# Mutating a minibinder against a ribonucleotide reductase

The target was ribonucleoside-diphosphate reductase from Enterovirga sp. DB1703, possibly a single domain of it.

Target sequence: MTRSRLPQRRICERFDMTRGNIGYAVTVGFDGSSPREIFVSTHRNTGEMTALARDAAILASLALQYGCPLHVMQAALTRESDGTAAGLAGAVIDQIIERGIAA

Starting minibinder: SKLYEELQKEFDEFVDLFEEKYGNLPELKGNPKKFAEAMDKFAEKVAKEEGIEYGGISGHPDIDGEPEFNMYVPKDAKKFLELIKILIKRLQ

Folding the sequences together gives this model.
């Protein structure tokens, strides 16, 4: 299994989202037409929450670079009983898919 | 996605030309963030003159200290490709 890294000069898409009264900037980096990186930053400076969001994005990026599709990650992450994302990582991936960024 | 591949190619060319022309300026040399800010300001100015939506350029060093540059694609990606080609011409 081989990691697909992004080029150092990369095309990206970016959007904002809100969850729990916290604003997040989400960036999706591409290798050609394939999403390979997700970056999440917060508009509010909350150290622990920021670190957790960054770590989730790093792990999602590694998964993408090793060939895990977004929809597989979406299905694997924690859901509430009504089917909505239980956590930030799931919410971010839901938004990327809903916005058509990966298609 | 042929569009995104073409955007990638033109972005690479733009960065190469900008570095050739301005890469030795003391305030930019070895500073990926400031170098990206310079490219961003240049592109923003040209985009405003041409009336083309511009998504932004940012940069930072990666874990190895090498420059990493992002170009953010706006909603009208085809028009944005025209802008990048204009940027390249302005540097030549």
């Amino acid at each position: 299994m081989t990691r697909s890294r992004l080029p150092q000069r990369r095309i990206c898409e970016r959007f904002d989202m809100t969850r729990g009264n916290i604003g997040y900037a989400v960036t999706v980096g591409f290798d050609g037409s394939s999403p390979r990186e997700i970056f999440v930053s917060t508009h509010r400076n909350t150290g622990e929450m920021t670190a957790l969001a960054r770590d989730a994005a790093i792990l999602a990026s590694l998964a993408l670079q090793y060939g895990c599709p977004l929809h597989v990650m979406q299905a694997a992450l924690t859901r509430e009983s009504d089917g909505t994302a239980a956590g930030l990582a799931g919410a971010v991936i839901d938004q990327i898919i809903e916005r058509g960024i990966a298609a | 996605s042929k569009l995104y591949e073409e955007l990638q190619k033109e972005f690479d060319e733009f960065v190469d030309l900008f570095e050739e022309k301005y890469g030795n300026l003391p305030e930019l040399k070895g500073n990926p963030k400031k170098f990206a800010e310079a490219m961003d300001k240049f592109a923003e100015k040209v985009a405003k003159e041409e009336g083309i939506e511009y998504g932004g350029i940012s940069g930072h060093p990666d874990i190895d200290g090498e420059p990493e540059f992002n170009m953010y694609v706006p909603k009208d990606a085809k028009k944005f490709l025209e802008l990048i080609k204009i940027l390249i011409k302005r540097l030549q």

All structures and binding changes described here were computed, and none was measured in an experiment.

## The second strand and the first helix

The first variant, M71F in the binder's second strand, was predicted to leave binding essentially unchanged. Met71 formed backbone hydrogen bonds with the target's Arg10 and Cys12 and rested against its Ile11, and phenylalanine did the same. Such strand pairing uses main-chain atoms, so it can survive a change of side chain. The starting design remained the current lead.

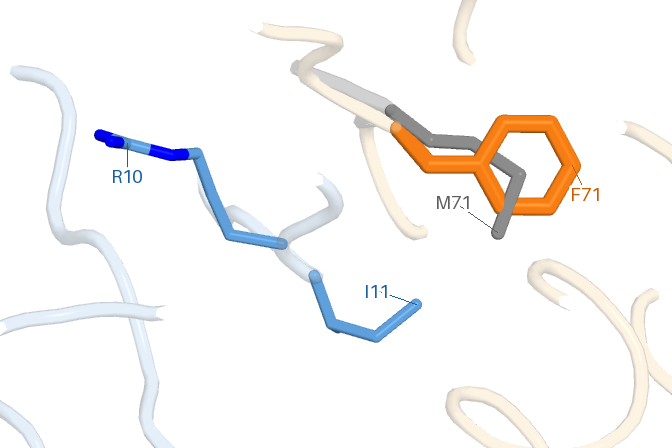
M71F beside the target's Arg10 and Ile11, with the old side chain in gray, the new one in orange and target residues in blue. Only one of the repeated predictions is pictured each time, with dashes for its possible hydrogen bonds; a bond that most other predictions lack is treated as absent in the text.

Combining F69Q and Y72Q in the same strand had a negative predicted effect, and both were dropped. Gln69 kept the backbone bonds to the target's Gln8 and Arg10. Gln72 still touched the target's Cys12 and Arg14 but no longer reached Thr27, as Tyr72 had. Contacts also came and went elsewhere. Exchanging two aromatic rings for flexible polar groups may have weakened packing, though neither mutation was tested alone.

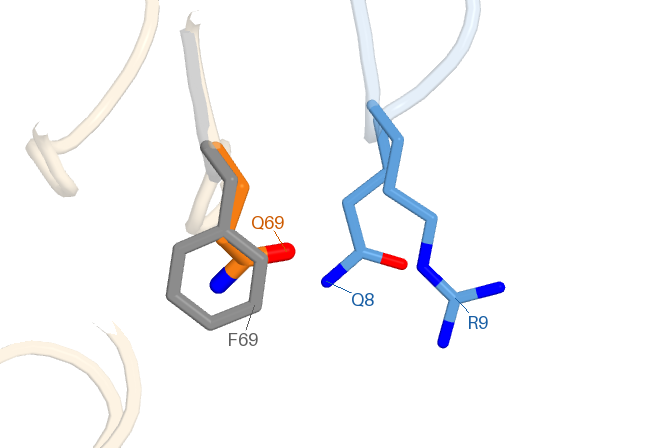
F69Q with the target's Gln8 and Arg9.

D16N in the first helix, together with D62S in the first strand, made no appreciable difference to predicted binding and was not kept. Asp16's salt bridge to the target's Arg9 became a hydrogen bond, while Ser62 lost the hydrogen bond that Asp62 had made to the target's Gln8. Neither acidic group seemed essential.

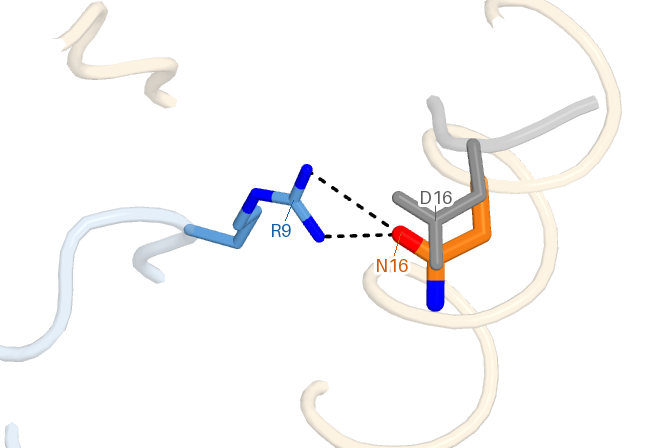
D16N with the target's Arg9.

The predicted effect of F11G in the first helix with N70V in the second strand was also neutral, so the lead stood. Glycine gave up Phe11's packing on the target's Arg9 and Ile11, and Val70 retained Asn70's contact with target Cys12 but not with Arg10. Meanwhile, the binder's His60 met target Phe39, and its Ile63 met target Ser61 and Leu62. These gains may have offset the losses.

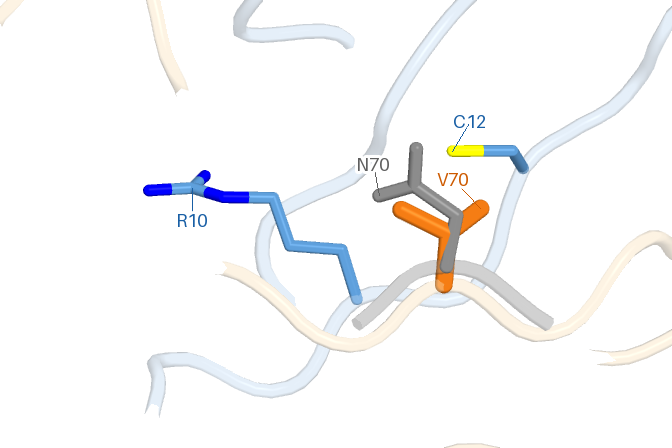
N70V with the target's Arg10 and Cys12.

E5A, early in the first helix, neither improved nor impaired predicted binding and was set aside. Glu5 had only grazed the target's Gly32, so little was lost when alanine made no lasting contact.

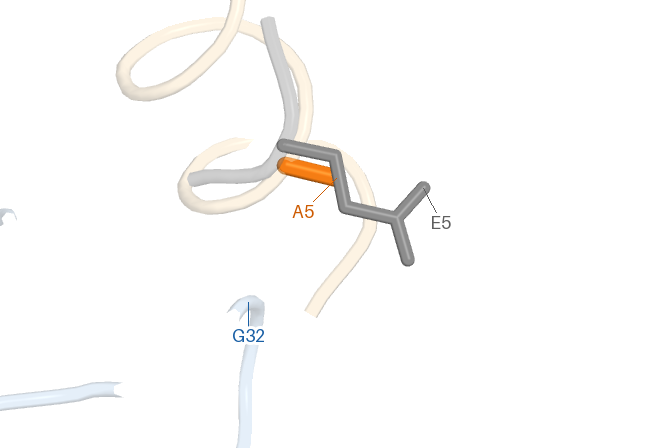
E5A with the target's Gly32.

P67F, in the second strand, was predicted to improve binding, and this variant became the current lead. Direct contacts did not explain the gain, since both residues merely brushed the target's Gln8. Elsewhere, the binder's Ile63 picked up packing on target Ile58, while two polar links to target Arg9 and a contact with Arg10 disappeared. Proline lacks a backbone NH and restricts the main chain, so replacing it may have let the strand and the preceding loop settle more favorably.

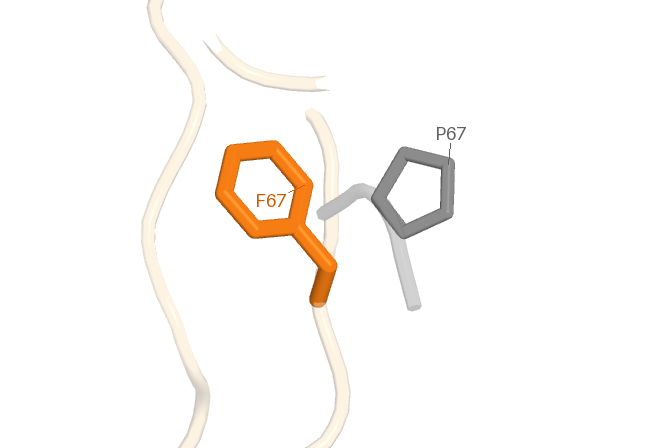
Close-up of P67F, with no target residue near enough to be drawn.

## Around the target's Arg9 and Arg10

On the new lead, P61E in the first strand left predicted binding about level and was not adopted. Pro61 had no consistent contact with the target, and glutamate only skimmed its Phe39. Removing a proline was therefore no general recipe for improvement.

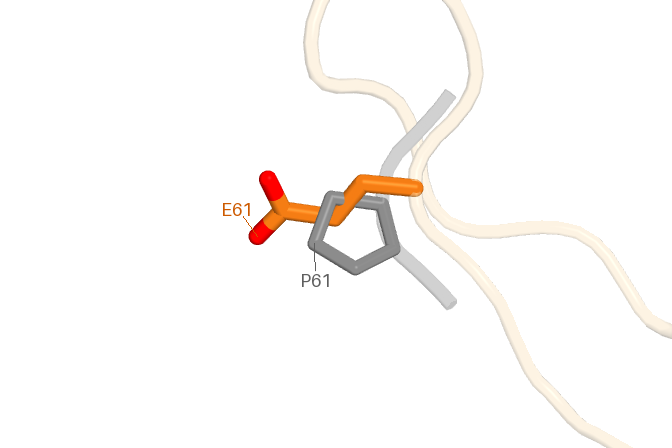
Close-up of P61E, with no target residue near enough to be drawn.

D12N in the first helix was likewise neutral in the prediction, and Asp12 stayed. Aspartate had lain against the target's Arg9, whereas the asparagine variant formed a backbone hydrogen bond with it. Such a bond does not require a charged side chain.

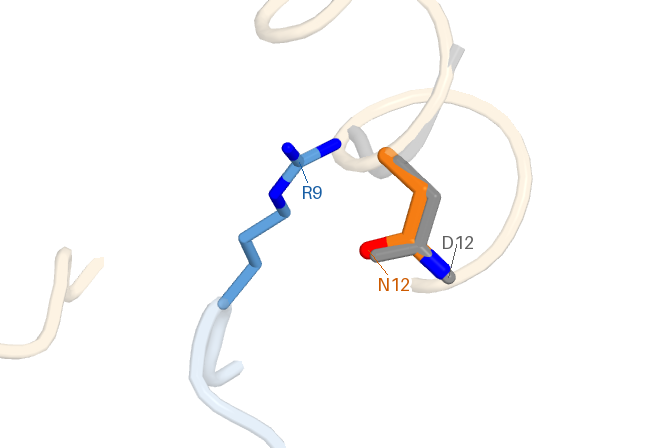
D12N with the target's Arg9.

For P32L in the second helix paired with E68V in the second strand, the predicted effect was positive, and both entered the current lead. Neither residue at position 32 made steady contact with the target. Glu68 had touched the target's Gln8 and formed a salt bridge with Arg10, but it also sat near the target's negatively charged Glu37. Valine packed against Gln8 and Arg10 without that repulsion, and its branched side chain suits a strand. The binder's Asp12 and Asn70 also regained contacts with target Arg9 and Arg10, respectively. Relief of repulsion was a plausible cause, but an indirect contribution from Leu32 could not be excluded.

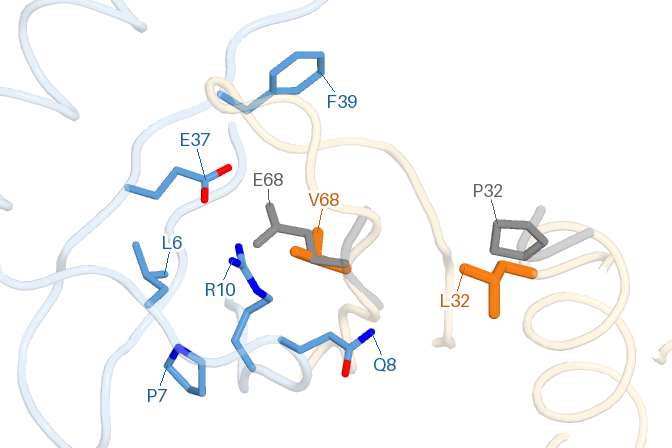
E68V and P32L, with target residues including Gln8, Arg10, Glu37 and Phe39.

M71F, tried again on this lead, once more produced no clear predicted change and was left out. Phenylalanine preserved methionine's backbone bonds and its packing on the target's Ile11, although the binder's Gln8 and Asn70 each lost a contact. The ring offered no evident advantage in either background.

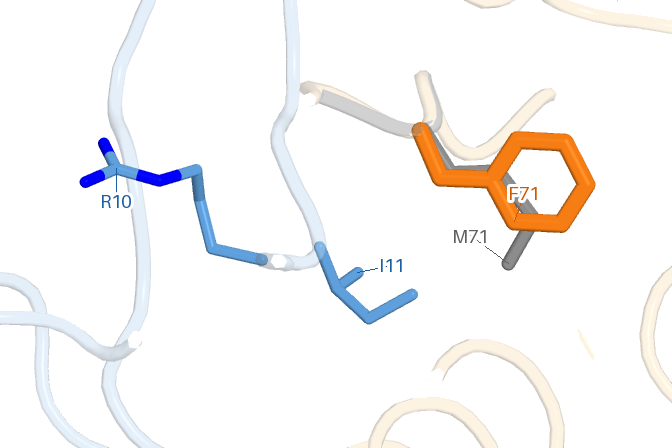
M71F with the target's Arg10 and Ile11.

Two mutations in the first helix, F11E and D16Q, together had a negligible predicted effect and were not retained. Glu11 touched the target's Arg9, Arg10 and Ile11, as Phe11 had, and added a hydrogen bond to the backbone of Arg10. Gln16 kept only a faint contact with Arg9 in place of Asp16's salt bridge. With nearby contacts also reshuffled, gains and losses may have cancelled.

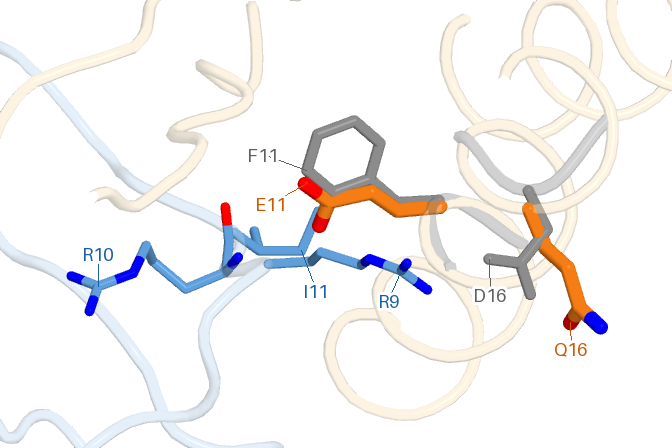
F11E and D16Q with the target's Arg9, Arg10 and Ile11.

## The loop and the strand beyond it

I63T, in the loop between the binder's strands, was predicted to impair binding, so isoleucine stayed. Ile63 had packed on the target's helical residues Ile58 and Leu62. Threonine still touched Ile58 and gained hydrogen bonds with target Glu37 and Gln65, but it lost Leu62. Next door, the binder's Asp64 lost its salt bridges to target Arg3 and Arg5. The smaller, more polar side chain probably fitted this hydrophobic patch less well, and the new contacts did not appear to compensate.

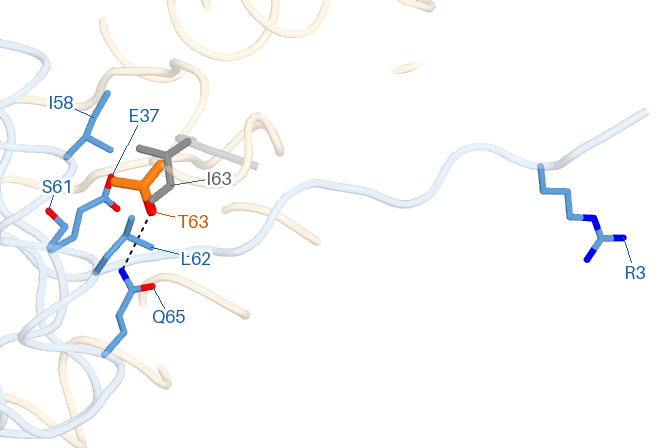
I63T with target residues including Glu37, Ile58, Leu62 and Gln65.

F69L in the second strand left the binding prediction much as it was, and the lead was unchanged. Leucine maintained the backbone bonds to the target's Gln8 and Arg10 and added packing on Arg9. An aromatic ring was apparently unnecessary here, at least with another hydrophobic group in its place.

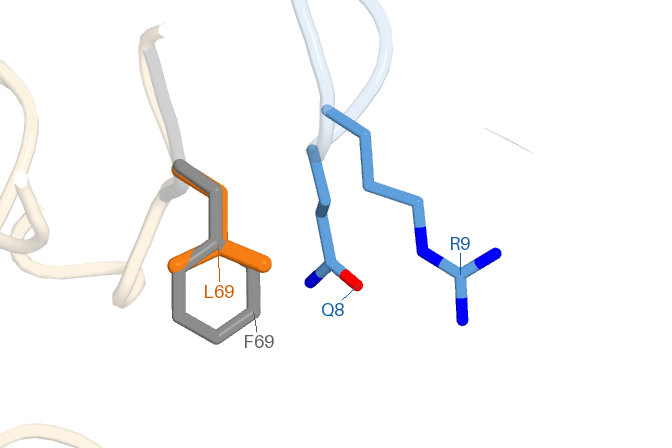
F69L with the target's Gln8 and Arg9.

F67P, which restored the original proline, had a strongly negative predicted effect, and Phe67 was kept. Again, both residues made only glancing contact with the target's Gln8. The binder's Gln8 lost its packing on target Ile11 and its Asp12 lost a backbone bond to target Arg9, while its Glu19 gained a salt bridge to that arginine. The same two losses had occurred in neutral variants, so they hardly explained the drop. An effect on the binder's own conformation seemed more likely.

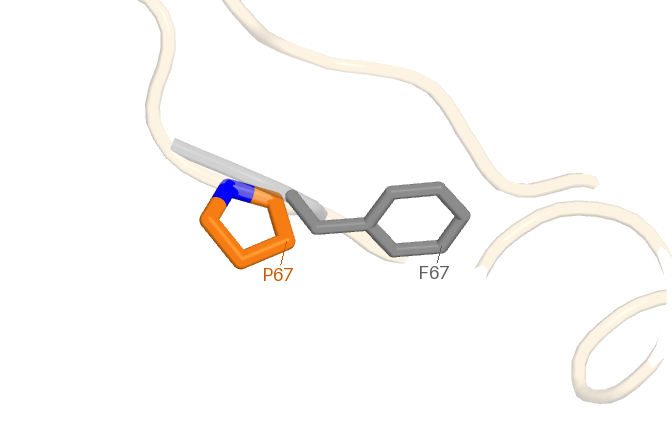
Close-up of F67P, with no target residue near enough to be drawn.

## Along the first helix

Y4N barely altered predicted binding and was not carried forward. Tyr4 had packed on the target's Ile11, Glu13 and Phe30 and hydrogen-bonded to Glu13, whereas asparagine kept only the Ile11 contact. New polar links from the binder's Gln8 and Glu19 may have made up the difference. A well-connected residue was not necessarily an indispensable one.

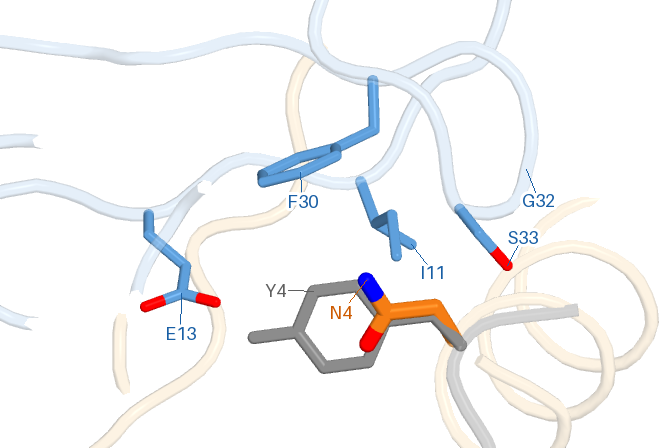
Y4N with target residues including Ile11, Glu13 and Phe30.

With S1N, just ahead of the helix, the predicted effect was neutral and serine stayed. A backbone hydrogen bond to the target's Ser33 gave way to simple packing on that residue, a minor exchange at the end of the chain.

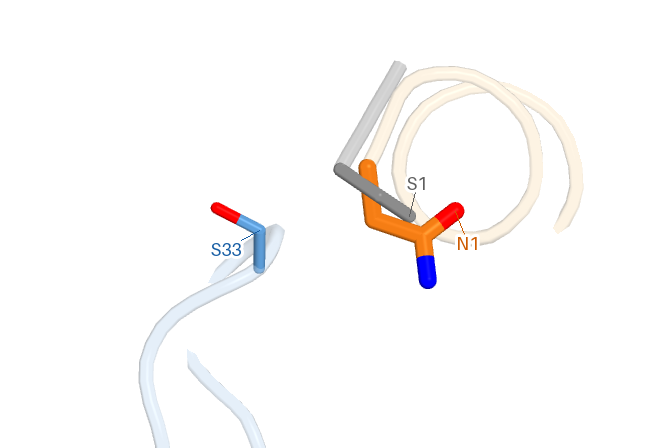
S1N with the target's Ser33.

V15Y in the first helix was predicted to improve binding and was adopted into the current lead. Both valine and tyrosine packed on the target's Arg9, but an aromatic ring offers arginine a broader surface and the possibility of a cation–π interaction. The salt bridge to Arg9 also shifted from the binder's Asp16 to its Asp12, and the binder's Gln8 gained a hydrogen bond to the backbone of target Ile11. The gain may have come from this rearrangement as well as from the ring itself.

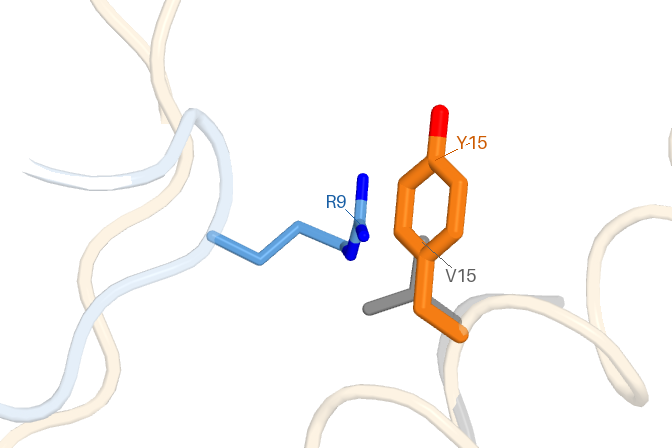
V15Y with the target's Arg9.

## What the target wants from a binder

The best design carried V15Y, P32L, P67F and E68V. It was predicted to bind far better than the starting design, and its interface was modelled with confidence.

Final sequence: SKLYEELQKEFDEFYDLFEEKYGNLPELKGNLKKFAEAMDKFAEKVAKEEGIEYGGISGHPDIDGEFVFNMYVPKDAKKFLELIKILIKRLQ

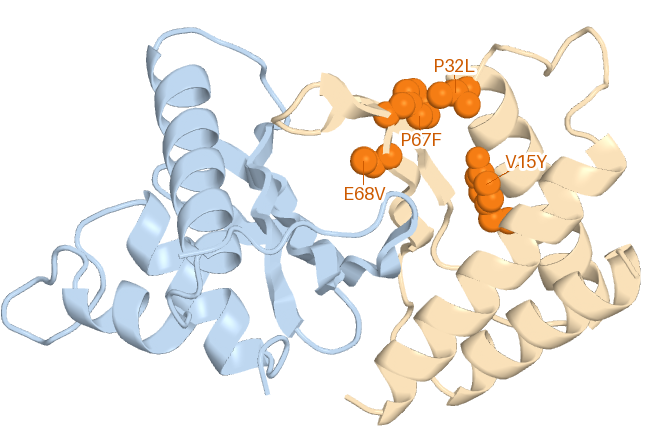
The final complex, with the target in pale blue, the binder in pale orange and side chains that differ from the start as orange spheres.

The predictions favor a binder whose strand pairs with the target from Gln8 to Cys12, through the backbone of binder positions 69, 71 and 73, while a helix covers the target's Arg9 and Ile11. Within that frame, they favor tyrosine at binder position 15 against target Arg9, with an acidic partner nearby, and hydrophobic isoleucine at 63 against target Ile58 and Leu62. They also favor phenylalanine over proline at 67, and uncharged valine at 68 near target Glu37, although valine was tested only together with Leu32.

Binder positions 69 and 71 each accepted another hydrophobic side chain, and several helix contacts were replaceable. The changes to avoid, according to the predictions, are proline at 67, threonine at 63, and the joint replacement of the aromatic residues at 69 and 72 with glutamine.